# Shaping a nanobody against UPF0248 protein H5T46_05130

A helix-borne arginine marks this site on UPF0248 protein H5T46_05130. Beside it sits a histidine, with a second arginine on a nearby loop and hydrophobic side chains on the adjoining strands. The binder is a 118-residue nanobody. Nothing here has been made or assayed, so every structure and binding effect is a prediction.

Target sequence: MIKSKNPRDIINEIKWRGLSLEDCEIVYLHRGAPGDRKVVRATEVEKIEGGFMLIGGTMIPFHRILEIRFKGETVFERRRA

Starting nanobody: QVQLQESGGGLVQPGGSLRLSCAASGSISGIDDIGWYRQVPGKERELVATIDIDGERVFADSARGRFTISRGNAKNTVYLQMNNLKPEDTAVYYCWSLVERGRLSNTWGQGTQVTVSS

Numbering runs sequentially along each chain and follows no antibody scheme. Each candidate is built from, and compared with, the best design so far, called the working design.

## Candidate 1

Mutating S to G at position 105, in CDR3, is predicted to be neutral. Both residues only graze target T58, so the serine side chain seems to contribute little. The working design keeps S105.

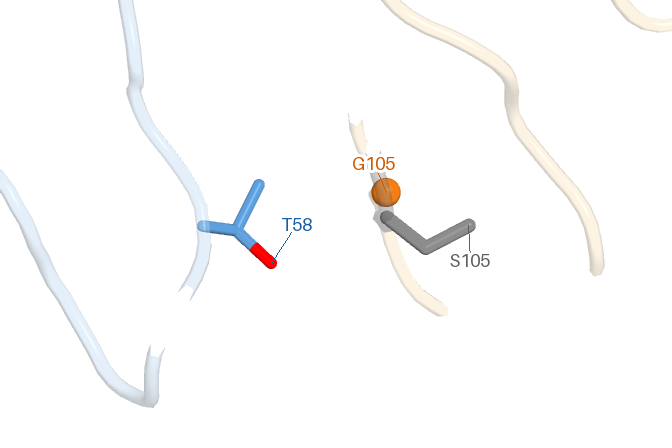
S to G at position 105 beside target T58, with the old side chain gray, the new one orange and target residues blue. Only one of the repeated predictions is pictured each time, with dashes for its possible hydrogen bonds; some don't hold up in repeat predictions, and the text doesn't count them.

## Candidate 2

With T to K at position 50 (CDR2) and S to V at position 105, predicted binding is much weaker. The threonine brushes target H63 and the serine brushes target T58, but the mutant cannot be placed reliably. Either mutation could be responsible, and neither is kept.

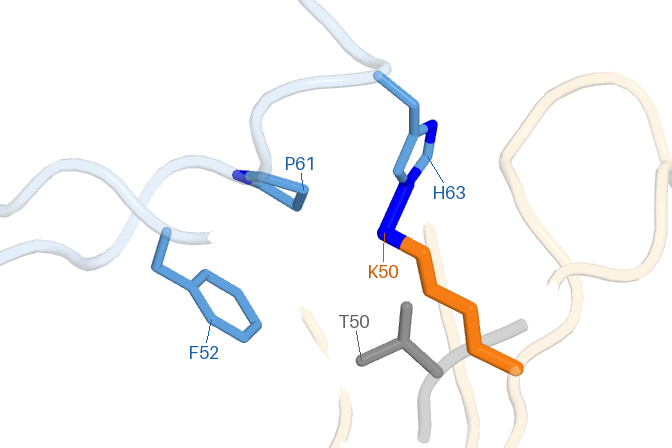
T to K at position 50, with target F52, P61 and H63.

## Candidate 3

Changing E to V at position 100, in CDR3, is computed to be favorable. The glutamate packs against target H30 and R31, whereas valine hardly reaches them, and binder T50 now rests on target H63. The contacts do not clearly explain the gain, though the glutamate makes no salt bridge and may be costly to shield from water. V100 joins the working design.

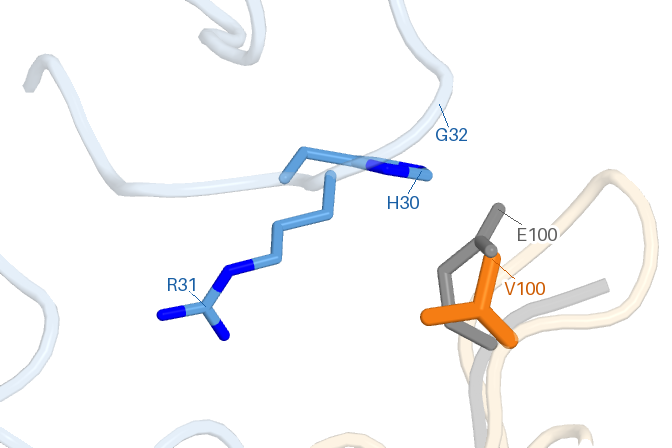
E to V at position 100, with target H30, R31 and G32.

## Candidate 4

Replacing D with F at position 52, in CDR2, gives a predicted loss. A salt bridge to target R31 is traded for ring packing against target H63 and R78. Binder W96 also gains target H63, and binder L98 gains target P61. In this setting the extra packing apparently fails to repay the lost charge pair, and D52 stays.

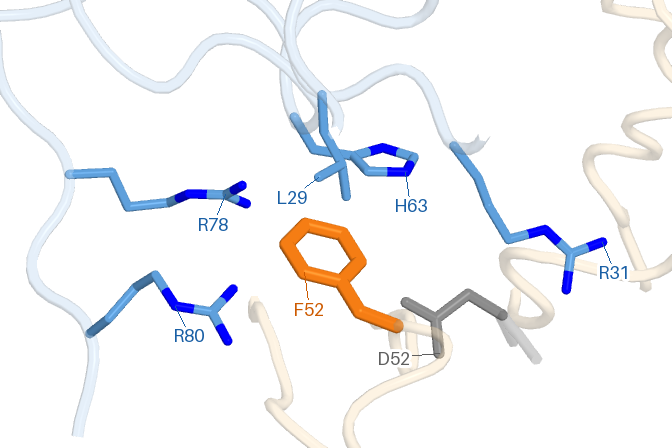
D to F at position 52, with target L29, R31, H63, R78 and R80.

## Candidate 5

The mutation L to S at position 98, in CDR3, is predicted to be deleterious. Leucine lies against target R64, while serine hydrogen-bonds to it. Binder W96 gains target H63, but binder N106 stops packing on target M59. Binder L104 leaves target H30 and swaps its backbone hydrogen bond to target T58 for packing. The leucine may help seat the loop here, and it is retained.

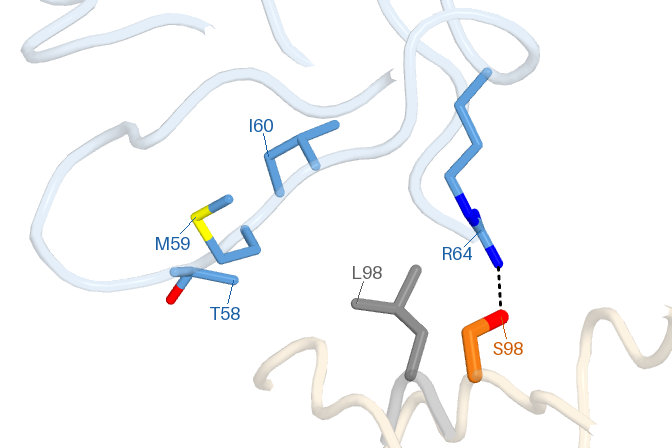
L to S at position 98, with target T58, M59, I60 and R64.

## Candidate 6

Together, V to H at position 58 (CDR2) and N to L at position 106 (CDR3) are predicted to be severely damaging. The valine packs on target H63, and the asparagine both touches target M59 and hydrogen-bonds to its backbone. No trustworthy pose emerges for the mutant. Leucine cannot make that side-chain bond, but the histidine may equally be at fault. Both are discarded.

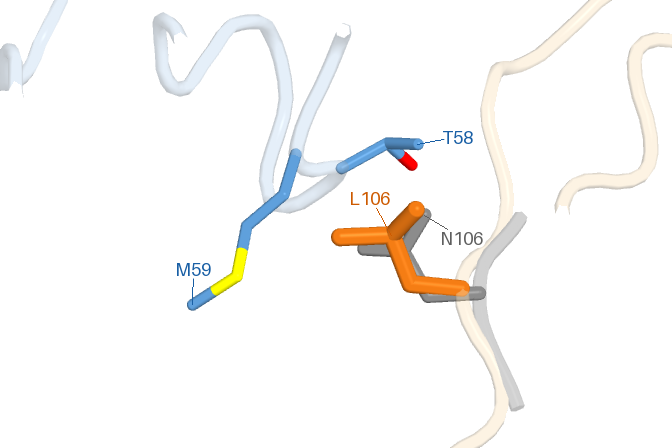
N to L at position 106, laid onto the earlier design's pose, with target T58 and M59.

## Candidate 7

After mutating L to V at position 104, in CDR3, predicted binding is weaker. Valine preserves the packing on target H30 and I60 and the backbone hydrogen bond to target T58, but no longer reaches target Y28. The shorter side chain probably fills this hydrophobic patch less well, so L104 remains.

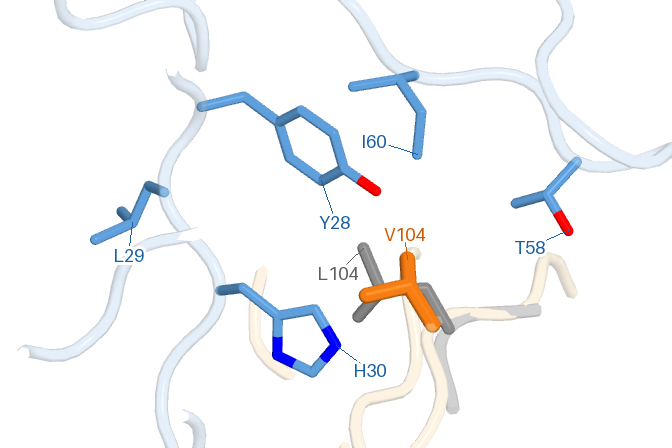
L to V at position 104, with target Y28, L29, H30, T58 and I60.

## Candidate 8

Changing T to R at position 50 brings a large predicted loss. Threonine fits against target H63, while the arginine variant has no dependable binding geometry. Together with the lysine in candidate 2, this suggests that a long, positive side chain is ill suited to this spot on an arginine-rich surface. T50 stays.

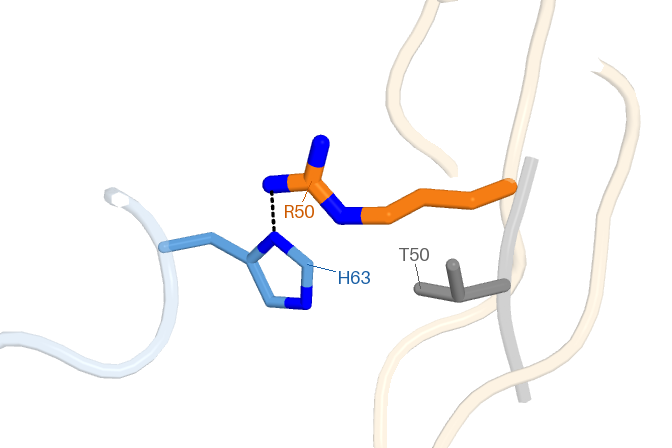
T to R at position 50, with target H63.

## Candidate 9

Mutating D to E at position 33, in CDR1, is predicted to be advantageous. Glutamate keeps the hydrogen bond to target H63 and the salt bridge to target R64, and also packs on that histidine, while binder T50 loses its contact there. The extra methylene plausibly adds contact surface without sacrificing charge. E33 is carried forward.

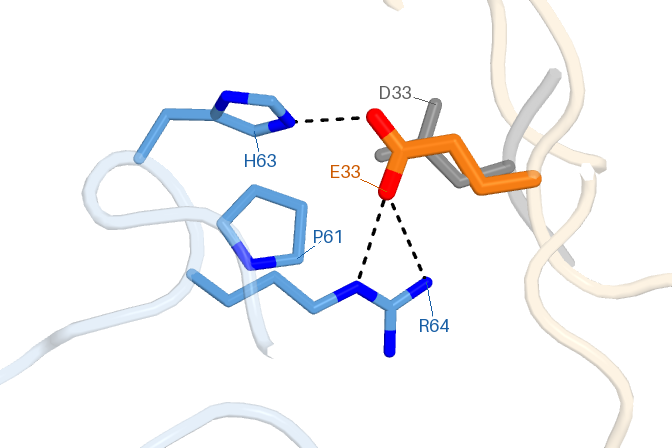
D to E at position 33, with target P61, H63 and R64.

## Candidate 10

Now tried alongside E33, L to S at position 98 is computed to be highly unfavorable. The leucine rests on target R64, and without it the complex cannot be modelled with confidence. As in candidate 5, serine alone seems a poor substitute for that packing. The working design is unchanged.

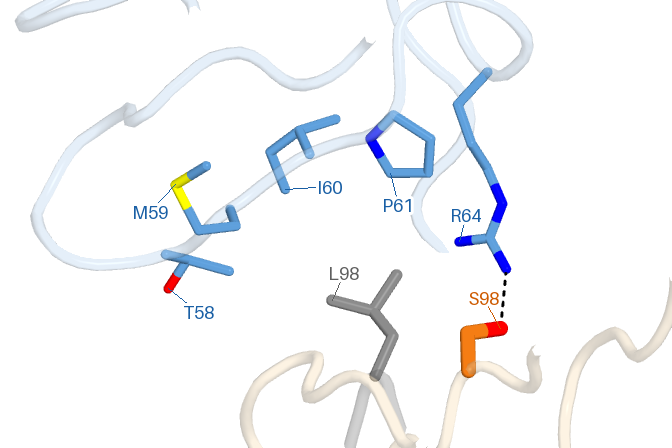
L to S at position 98, with target T58, M59, I60, P61 and R64.

## Candidate 11

With D to Y at position 32, in CDR1, predicted binding is far weaker. The aspartate packs on target R31 and forms salt bridges to both R31 and R64. The tyrosine variant finds no convincing pose, probably because a bulky, neutral ring cannot pair with the two arginines. D32 is kept.

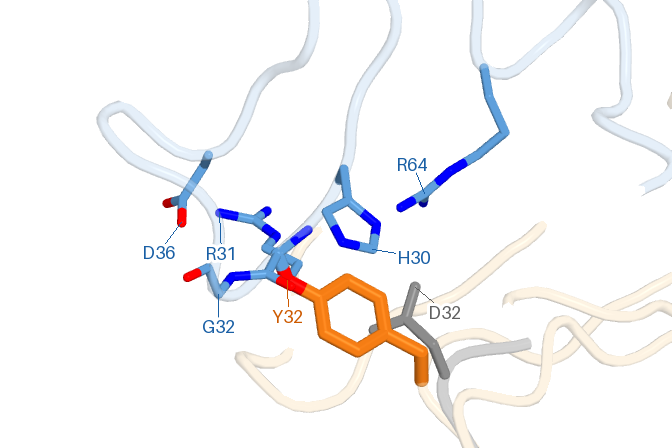
D to Y at position 32, with target H30, R31, G32, D36 and R64.

## Candidate 12

Combining D to F at position 52 with L to S at position 98 is predicted to be beneficial. The phenylalanine gives up the salt bridge to target R31 and packs on target L29, H63 and R64. The serine replaces packing on target R64 with a hydrogen bond. Binder L47 and T50 take over from V58 against target H63, binder E44 shifts from target E49 to G50, and binder L104 leaves target H30.

Each mutation alone is a predicted loss, although the phenylalanine is tried singly only before E33 arrives. One reading is that the small serine lets the ring reach R64, where it replaces the leucine's packing. Both enter the working design.

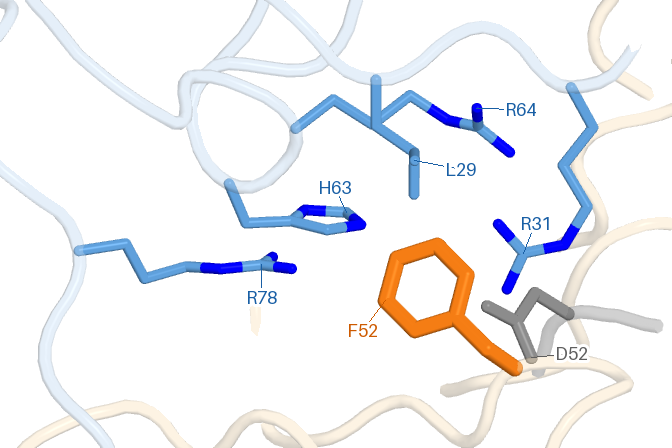
D to F at position 52, with target L29, R31, H63, R64 and R78.

## Candidate 13

The pair S to N at position 98 and N to R at position 106 is predicted to be tolerated, with no clear gain. The new asparagine keeps the hydrogen bond to target R64 and adds packing there. The arginine loses the bond to the backbone of target M59 but lies against target F52 and M59. Binder L104 moves from target T58 to H30, which binder V100 leaves. These trades may simply cancel, and neither mutation is adopted.

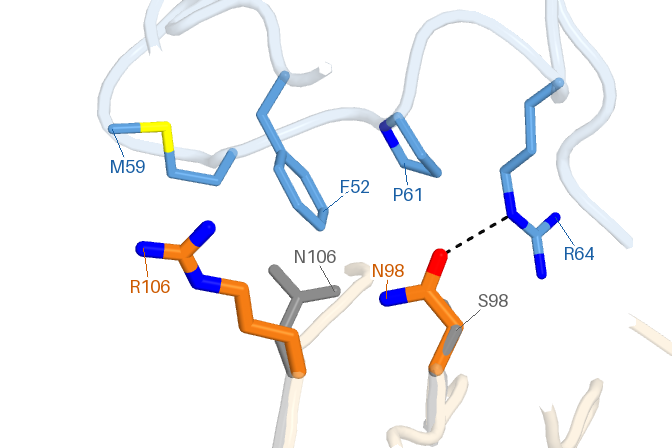
N to R at position 106 and S to N at position 98, with target F52, M59, P61 and R64.

## Candidate 14

Changing D to Q at position 32 is predicted to be strongly deleterious. Both salt bridges vanish, and glutamine only skims target R31 and R64. Binder F52, I53 and V100 lose their packing on target R64, R31 and H30, respectively, though binder Y37 gains a hydrogen bond to target H63. Polarity without negative charge appears insufficient, so D32 stays.

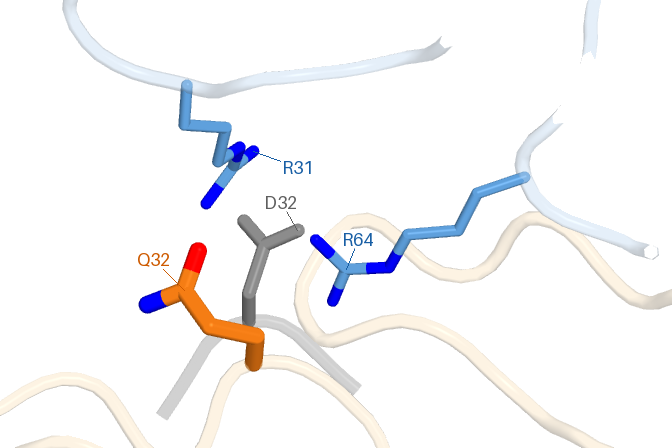
D to Q at position 32, with target R31 and R64.

## Candidate 15

Mutating D to Y at position 32 and G to Y at position 102 (CDR3) gives a steep predicted loss. In the working design, the aspartate bridges target R31 and R64, and the glycine backbone hydrogen-bonds to target H30. The mutant's placement is uncertain. Given candidate 11, the first mutation could account for the result, leaving the second unresolved. Neither is kept.

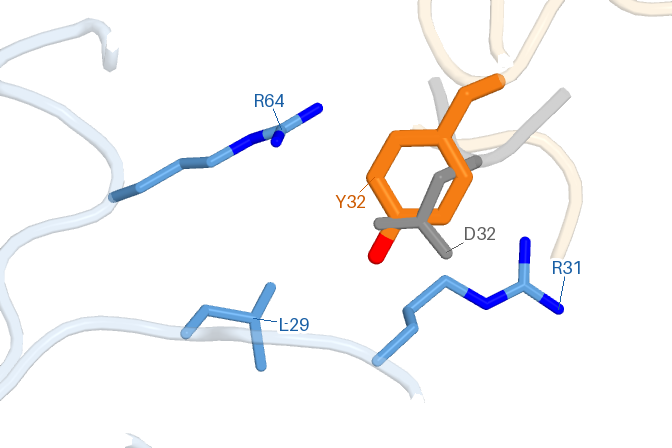
D to Y at position 32, with target L29, R31 and R64.

## Candidate 16

Replacing L with R at position 104 is computed to be very unfavorable. Leucine packs on target T58, I60 and R64, whereas arginine keeps only T58 and brings a positive charge close to R64. Binder D32 also loses its salt bridge to target R31, binder I53 leaves that arginine, and binder F52 leaves target H63. Repulsion and lost hydrophobic contact are likely causes, and L104 stays.

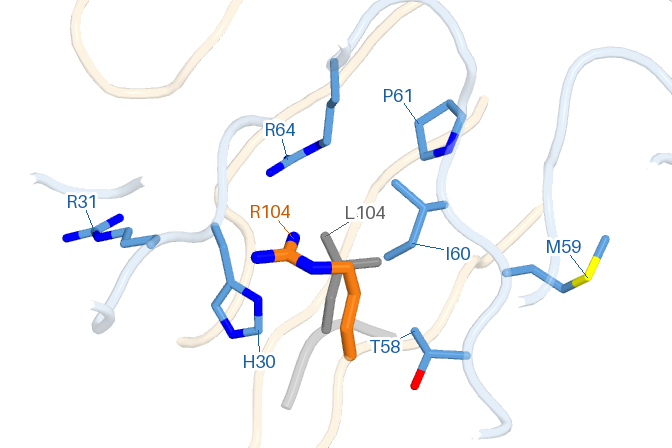
L to R at position 104, with target H30, R31, T58, M59, I60, P61 and R64.

## The resulting design

Candidate 12 is the best overall, with a confidently modelled interface and predicted binding far stronger than at the start. It carries D to E at position 33, D to F at position 52, L to S at position 98 and E to V at position 100.

Final nanobody: QVQLQESGGGLVQPGGSLRLSCAASGSISGIDEIGWYRQVPGKERELVATIFIDGERVFADSARGRFTISRGNAKNTVYLQMNNLKPEDTAVYYCWSSVVRGRLSNTWGQGTQVTVSS

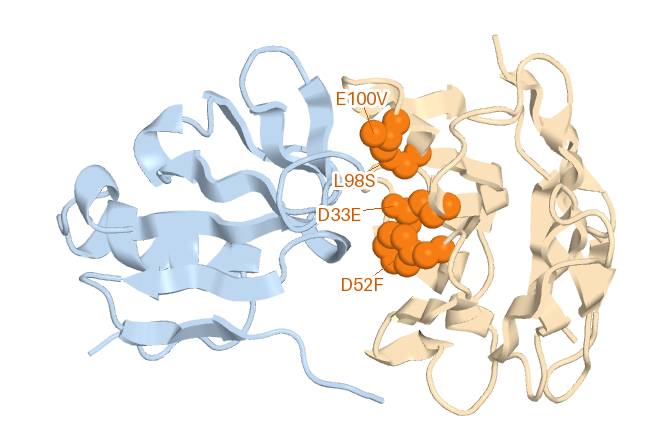
The whole final complex, with the target pale blue, the binder pale orange and the side chains that differ from the start as orange spheres.

## What this target wants

The predictions favor acids facing the target's R31 and R64. Binder D32 bridges both, and binder E33 engages R64 while packing on target H63. They also favor an aromatic ring at binder position 52, against target L29, H63 and R64, when it is paired with a small hydrogen-bonding residue at binder position 98.

In CDR3, leucine suits position 104 beside target I60, and valine is preferred to glutamate at position 100. Binder W96 and W108 cover target F52 in the model, though neither is varied.

The predictions argue against neutralizing binder position 32, shortening the leucine at 104, placing long positive side chains at 50 or 104, and introducing either F52 or S98 into the binder without the other.